Engineer: The surface our 63-residue minibinder covers is a set of strands and flanking loops on an Aspergillus CENP-V/GFA domain-containing protein.

The target is: MPLSGHCLCKAVTYTVDVDAPLIVGYDHCDDCQRQSGSTYSLVAVVPKDKLTVKGPIKKWSGTGSSGHAVHRLFCSDCGSPIAHDPDAAPEIIALKAGTFDTEIKKNLKPDTEIWTVSKLPFCQEHLEKPFKNMPE

The starting binder is: GSLQEELEKRLKANPEYVKIAKKLSEFEKARALARVAIHFMDGHAITDEMADAIIRRVLREIN

Co-folded model of the target and the binder:
């Protein structure tokens, strides 16, 4: 069953021709906090070639410490963050999982938690085996 | 990207991965690669030590 979602104003819509994301993860990275405007970003990693996006999508691109660009996609009408699209991993894209249709996002099963070195101190870790920035 | 290609090559060349991958679906193989990639999707640099540790953990999680 394909996945689907939309921005706050519903002008941007998307579908993903997969039954499930490859990963659903809590990303505590400082950049994800800023992009989402929240304590972390819940991301769903999907194959980019399975994603179809319609509507007024816009990109803002920055270069991280890796030297590779990350394109951050958002609705140009309402500002809702939709995804981050890394040049370093061009076959996949990270959707902001809060933009999935409600019945889809209610049933997600997060299985990864990363960048907890940047986790805000009042935020609890969600999983037993998070990555701080390197496994122990 | 070249970083993704490097880490995927390291995983695919690992003898333990080669054994496990014979019993993985195409989805499960794509998921294993994504578990490696998620650490650099935000654009942060990854050292060789970090890359090795990521691969070891991914292998434990899929086994």
């Amino acid at each position: 069953m394909p996945l689907s979602g939309h921005c706050l104003c519903k002008a941007v819509t998307y579908t993903v021709d997969v039954d499930a994301p490859l990963i659903v993860g809590y990303d505590h990275c400082d950049d994800c906090q800023r992009q989402s405007g929240s304590t972390y970003s819940l991301v769903a990693v999907v194959p980019k070639d399975k994603l179809t996006v319609k509507g007024p999508i816009k990109k803002w691109s920055g270069t991280g410490s890796s030297g590779h660009a990350v394109h951050r996609l958002f609705c140009s009408d309402c500002g809702s963050p939709i995804a981050h699209d890394p040049d370093a991993a061009p076959e996949i894209i990270a959707l902001k999982a809060g933009t999935f249709d409600t019945e889809i996002k209610k049933n997600l099963k997060p299985d990864t938690e990363i960048w907890t070195v940047s986790k805000l101190p009042f935020c609890q870790e969600h999983l037993e085996k998070p990555f701080k920035n390197m496994p122990e | 990207g070249s970083l993704q290609e490097e880490l995927e090559k390291r995983l695919k060349a690992n003898p333990e991965y080669v054994k496990i991958a014979k019993k993985l679906s195409e989805f499960e193989k794509a998921r294993a690669l994504a578990r490696v990639a998620i650490h650099f999707m935000d654009g942060h640099a990854i050292t060789d030590e970090m890359a090795d540790a990521i691969i070891r953990r991914v292998l434990r999680e899929i086994n």

Analyst: Binder helix 3 lies across hydrophobic strand residues, including target L22, I23 and V45. The following loop meets target S65 and S66, and helix 4 runs past target F131. All structures and outcomes here are computed predictions, untested by experiment.

Engineer: Binder R57, in helix 4, hydrogen-bonds to the backbone of target K129 and P130 and rests against K129 and F131. How does binding shift with R57Y?

Analyst: It shifts sharply downward in the prediction, so R57 stays. The variant has no reliable placement, but tyrosine probably cannot reproduce arginine's bonds to the backbone.

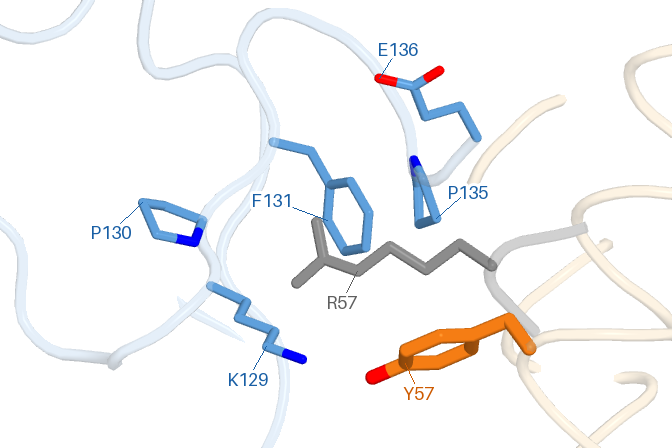
R57Y near target K129, P130 and F131, with the old side chain gray, the new one orange and target residues blue. Throughout, dashed lines are the polar contacts of just the one model drawn; only those that persist from model to model count as bonds in the text.

Engineer: In helix 3, A34 touches target L22 and I23, while R35 touches I23 and hydrogen-bonds to target T112. Would A34P with R35M raise or lower binding?

Analyst: Lower it greatly, most likely, and no dependable complex is predicted. Proline may disrupt the helix, and methionine lacks arginine's hydrogen-bond donors, but this trial cannot separate their effects.

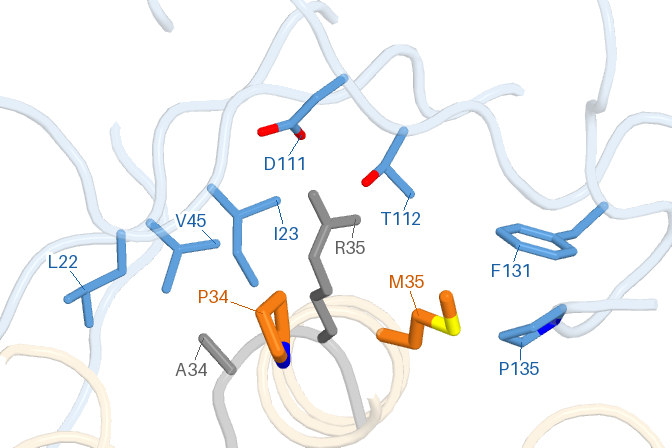
A34P and R35M near target L22, I23, D111 and T112.

Engineer: A37, also in helix 3, only grazes target A89 and I92. Following A37E, how does the binder compare with the start?

Analyst: It is predicted to bind far worse, with no clear docking position. Glutamate may put too much bulk and charge into a confined spot.

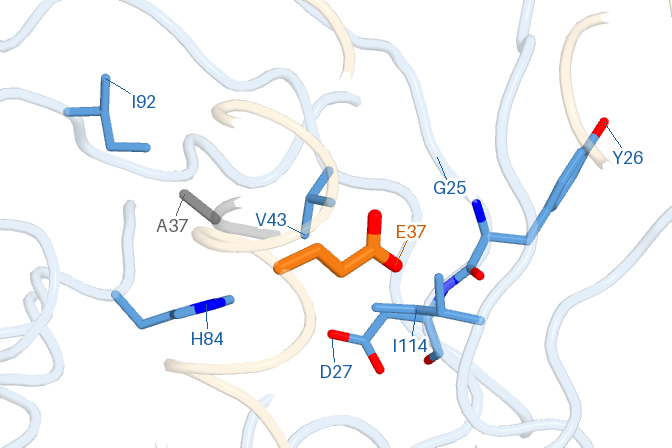
A37E laid onto the earlier pose, near target D27, V43, H84 and I92.

Engineer: A30 in the same helix just brushes target L22. What happens to binding with A30M?

Analyst: Predicted binding stays about level, so the starting design remains the current lead. Methionine reaches target L22 and P47, and binder R31 also settles against L22, but this extra contact brings no evident benefit.

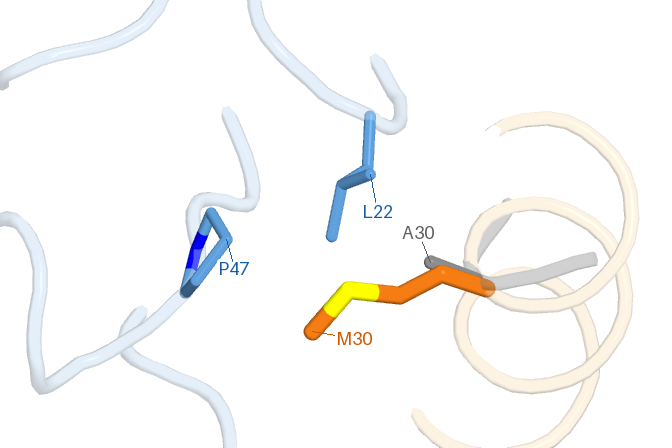
A30M beside target L22 and P47.

Engineer: Binder loop residue N14 makes no lasting contact with the target. Would N14Y outcompete the current lead?

Analyst: Yes, it is predicted to, and it becomes the current lead. The tyrosine makes no lasting contact either. Elsewhere, binder L3 now touches target A88, and binder Q4 hydrogen-bonds to the backbone of target A88 and E91. The effect may be indirect, through the seating of helix 1.

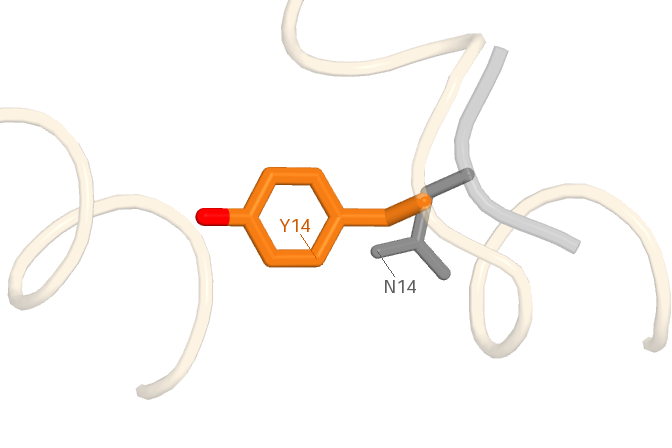
N14Y, with no target residue close enough to draw.

Engineer: Besides those backbone bonds, Q4 in helix 1 lies against target A89 and E91 and hydrogen-bonds to the E91 side chain. How does Q4I compare in affinity?

Analyst: It outperforms the current lead in the prediction and is kept. Isoleucine sits against target A89, E91 and I92, while binder L3 takes up a backbone bond to A88. Nonpolar contact seems to outweigh the lost hydrogen bonds, including the one between binder D42 and target H84.

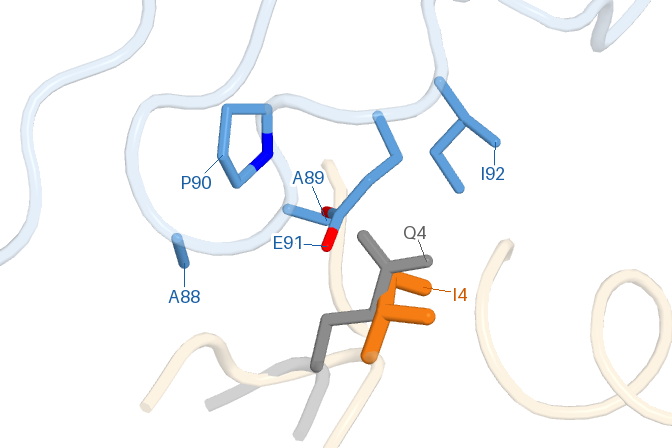
Q4I beside target A89, E91 and I92.

Engineer: F27 in helix 3 skims target A20, P21 and L22, and E61 in helix 4 hardly reaches target K129. Does binding shift with F27Y plus E61D?

Analyst: Predicted binding shifts upward, and both are carried forward. D61 forms a salt bridge with target K129, Y27 only skims A20 and P21, and binder A34 gains contact with target I23. The charge pairing is a plausible cause, though neither substitution is tested alone.

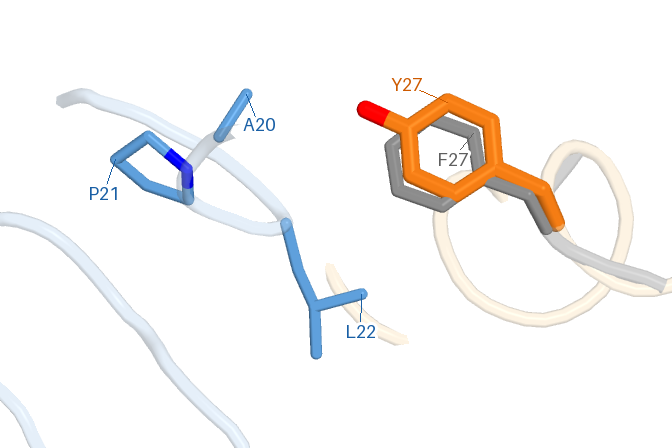
F27Y beside target A20, P21 and L22.

Engineer: I54 in helix 4 leans on target F131. Should I54T raise or lower binding?

Analyst: Lower it, by the prediction. Threonine still touches F131, while binder T47 loses contact with target E136. A smaller, more polar side chain probably covers the aromatic ring less well.

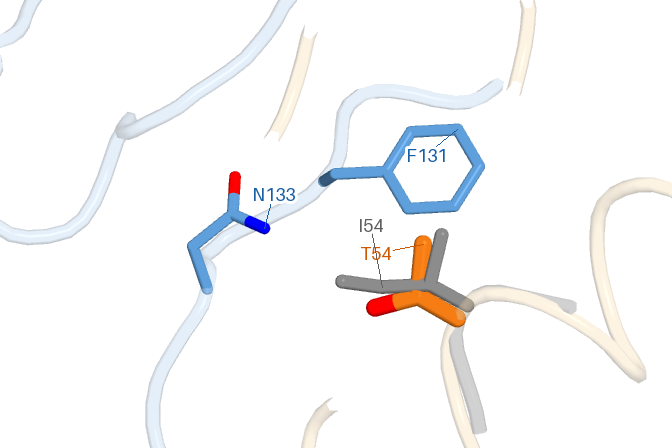
I54T beside target F131 and N133.

Engineer: H44, in the loop after helix 3, nestles against target C29 and W115. Following H44K, how does the binder compare?

Analyst: It is expected to bind worse than the current lead. Lysine keeps both partners, but binder A34 loses target I23 and binder T47 loses target E136. The flat histidine ring may seat this loop better than a flexible, charged chain.

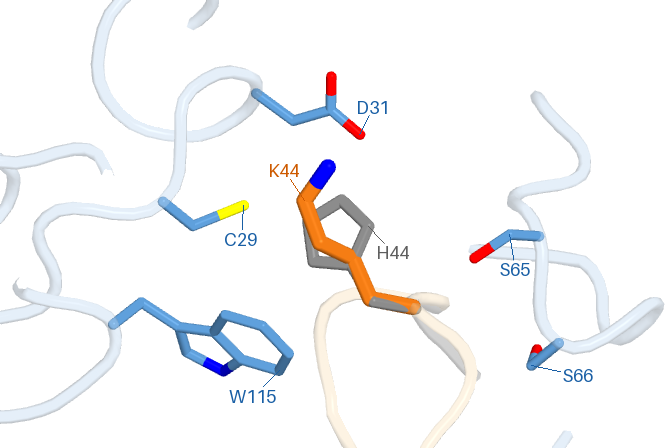
H44K near target C29, D31 and W115.

Engineer: Back at R57, with its bonds to the target K129 and P130 backbone and its contact with K129 and F131, what happens with R57E?

Analyst: Modelled binding decreases. Glutamate retains only the F131 contact. Like tyrosine, it lacks the guanidinium group that can donate hydrogen bonds to neighbouring carbonyls, which may explain both results.

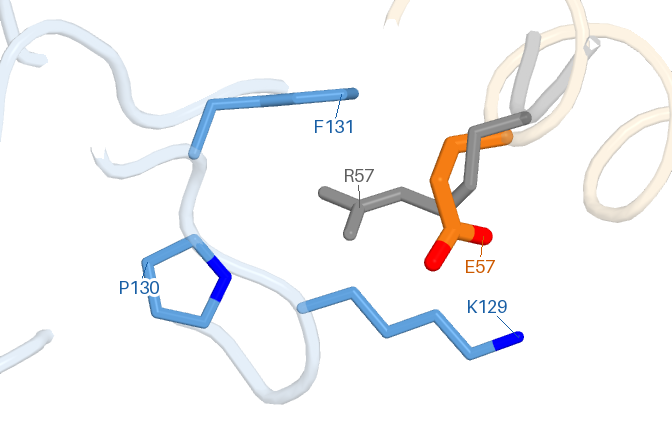
R57E beside target K129, P130 and F131.

Engineer: H39 in helix 3 touches target I114 and F131, hydrogen-bonds to target N133, and bonds through its backbone to target W115. Would H39R outcompete the current lead?

Analyst: No, it is predicted to lose by a wide margin. Arginine still touches I114 and F131, but those hydrogen bonds vanish, and binder I38 and M50 lose target T112 and N133, respectively. New bonds from binder D42 to target H84 and W115 apparently cannot compensate. The site seems to need a compact polar ring.

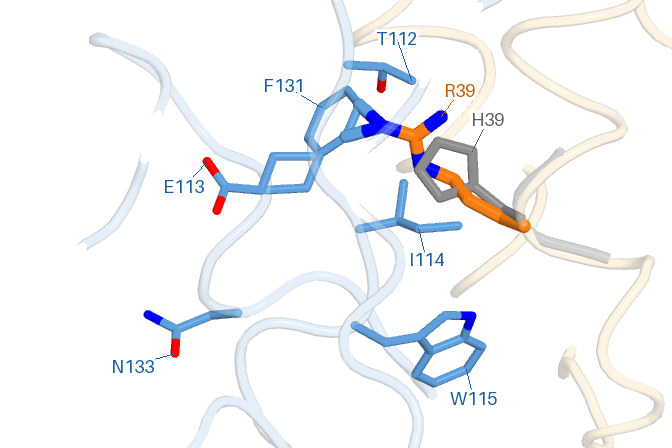
H39R among target I114, W115, F131 and N133.

Engineer: A34 rests on target L22 and I23. How does the affinity of A34T compare?

Analyst: Its computed affinity beats the current lead, which it replaces. Threonine keeps both contacts and adds target V45, while binder R35 gains a bond to the backbone of target D111. The slightly larger side chain probably fills spare room over the strands. Binder T47 loses target E136 here too, so that loss alone is unlikely to explain the earlier setbacks.

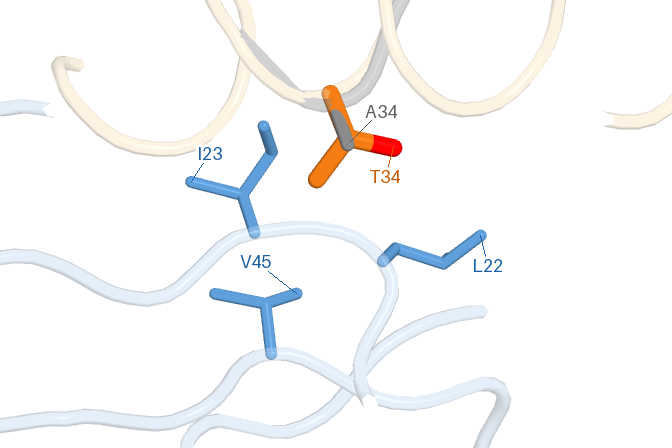
A34T beside target L22, I23 and V45.

Engineer: A37 now just grazes target I92, and binder loop residue G43 makes backbone hydrogen bonds with target S65 and S66. How does binding shift with A37L plus G43N?

Analyst: It shifts far downward in the prediction, leaving no trustworthy arrangement. Leucine may crowd the interface, or the loop may need glycine's flexibility. Either substitution could be responsible.

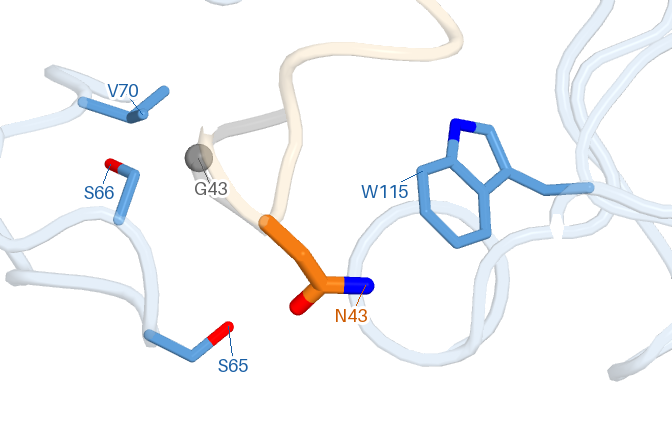
G43N laid onto the earlier pose, near target S65, S66, V70 and W115.

Engineer: E5 in helix 1 sits near target E91, another negative charge. R57 still bonds to the target K129 and P130 backbone and touches F131. Would E5Y with R57Y raise or lower binding?

Analyst: Lower it greatly, the prediction says. Y5 has no persistent contact, Y57 keeps only F131, and binder R35 loses its salt bridge to target D111. Since R57Y alone also fares badly, it is the likelier cause, and the value of removing the charge at position 5 stays unknown.

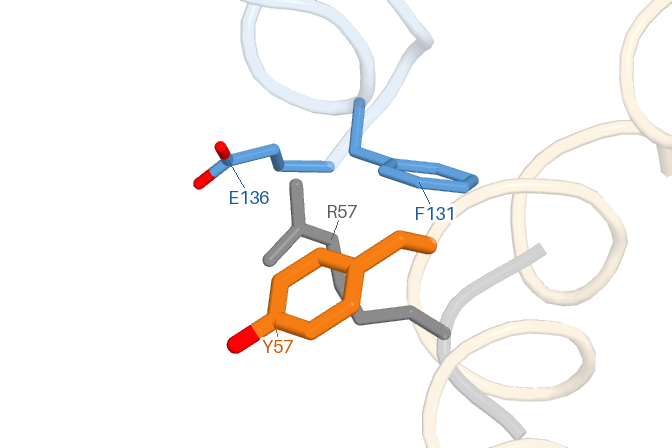
R57Y near target F131 and E136, with the old binder laid onto the new pose.

Engineer: S2, just before helix 1, hydrogen-bonds to target E91. Following S2K, how does the binder compare?

Analyst: It binds worse than the current lead, as modelled. Despite its opposite charge, lysine finds no stable partner. Binder G1 bonds to E91 instead, but binder L3 loses target A88 and A89, and binder I4 loses target I92. Serine's short hydrogen bond may hold this end in place.

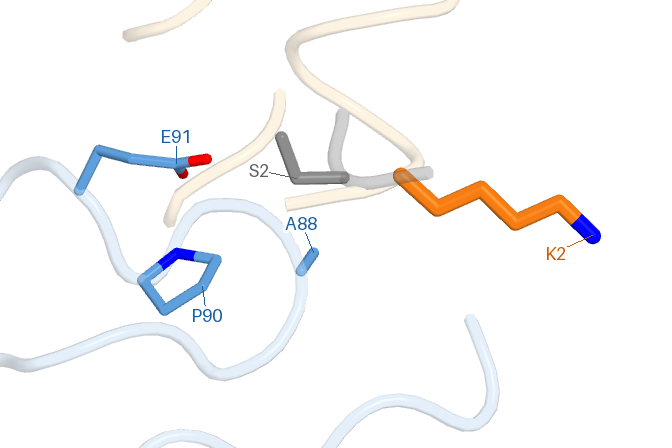
S2K near target A88, P90 and E91.

Engineer: Returning to I54 and its contact with target F131, what happens with I54L?

Analyst: Predicted binding decreases. Leucine keeps the contact and binder V58 joins it, but binder I38 loses target I23. Threonine preserves isoleucine's branching near the backbone and leucine its hydrophobic bulk, so the position seems to need both.

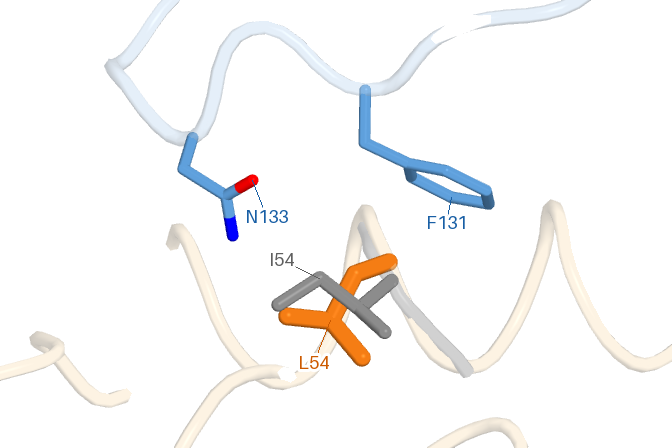
I54L beside target F131 and N133.

Engineer: Binder loop residue A45 touches target S65 and hydrogen-bonds to it through the backbone. Would A45P outcompete the current lead?

Analyst: No, it is expected to lose. Proline still touches S65, but the hydrogen bond disappears, probably because proline has no backbone NH to donate.

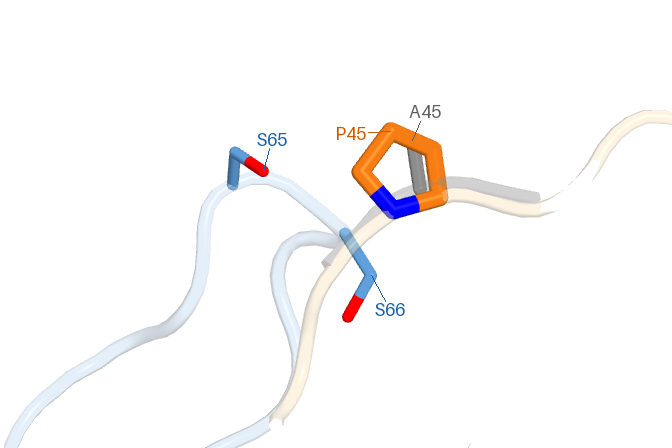
A45P beside target S65 and S66.

Engineer: Which design comes out best overall?

Analyst: The one carrying Q4I, N14Y, F27Y, A34T and E61D. It is predicted to bind far better than the start, with a confidently modelled interface.

Its sequence is: GSLIEELEKRLKAYPEYVKIAKKLSEYEKARALTRVAIHFMDGHAITDEMADAIIRRVLRDIN

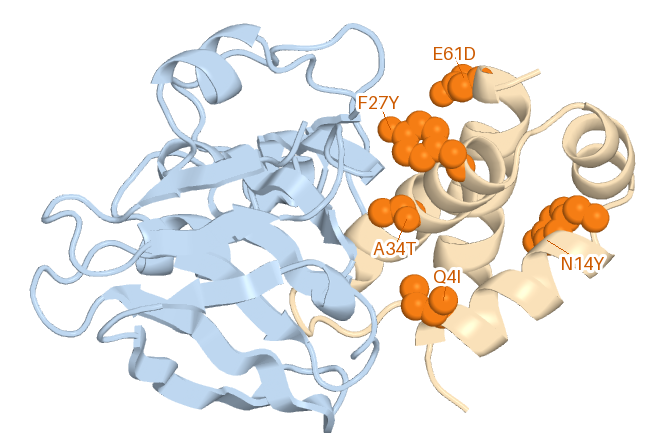
The final complex, with the target pale blue, the binder pale orange and side chains that differ from the start as orange spheres.

Engineer: What does this target want from a binder?

Analyst: The predictions favor close packing over its strands, supplied by binder T34, I38 and M41, though the latter two are never varied. They also favor a nonpolar isoleucine at binder position 4 against target I92, and another at 54 against target F131.

Around that packing, they favor precisely placed polar groups: binder S2 for target E91, binder H39 for target N133, and binder R57 for the backbone of target K129 and P130. Binder R31 and R35 pair with target D111, and binder D61 with target K129, although D61's benefit is seen only alongside F27Y. The binder loop does best with histidine at 44 and a backbone able to bond to target S65 and S66.

They disfavor long positive side chains at binder positions 2, 39 and 44, tyrosine or glutamate at 57, proline at 45 and glutamate at 37. Proline at 34, methionine at 35, leucine at 37 and asparagine at 43 are suspect too, but only on the evidence of paired substitutions.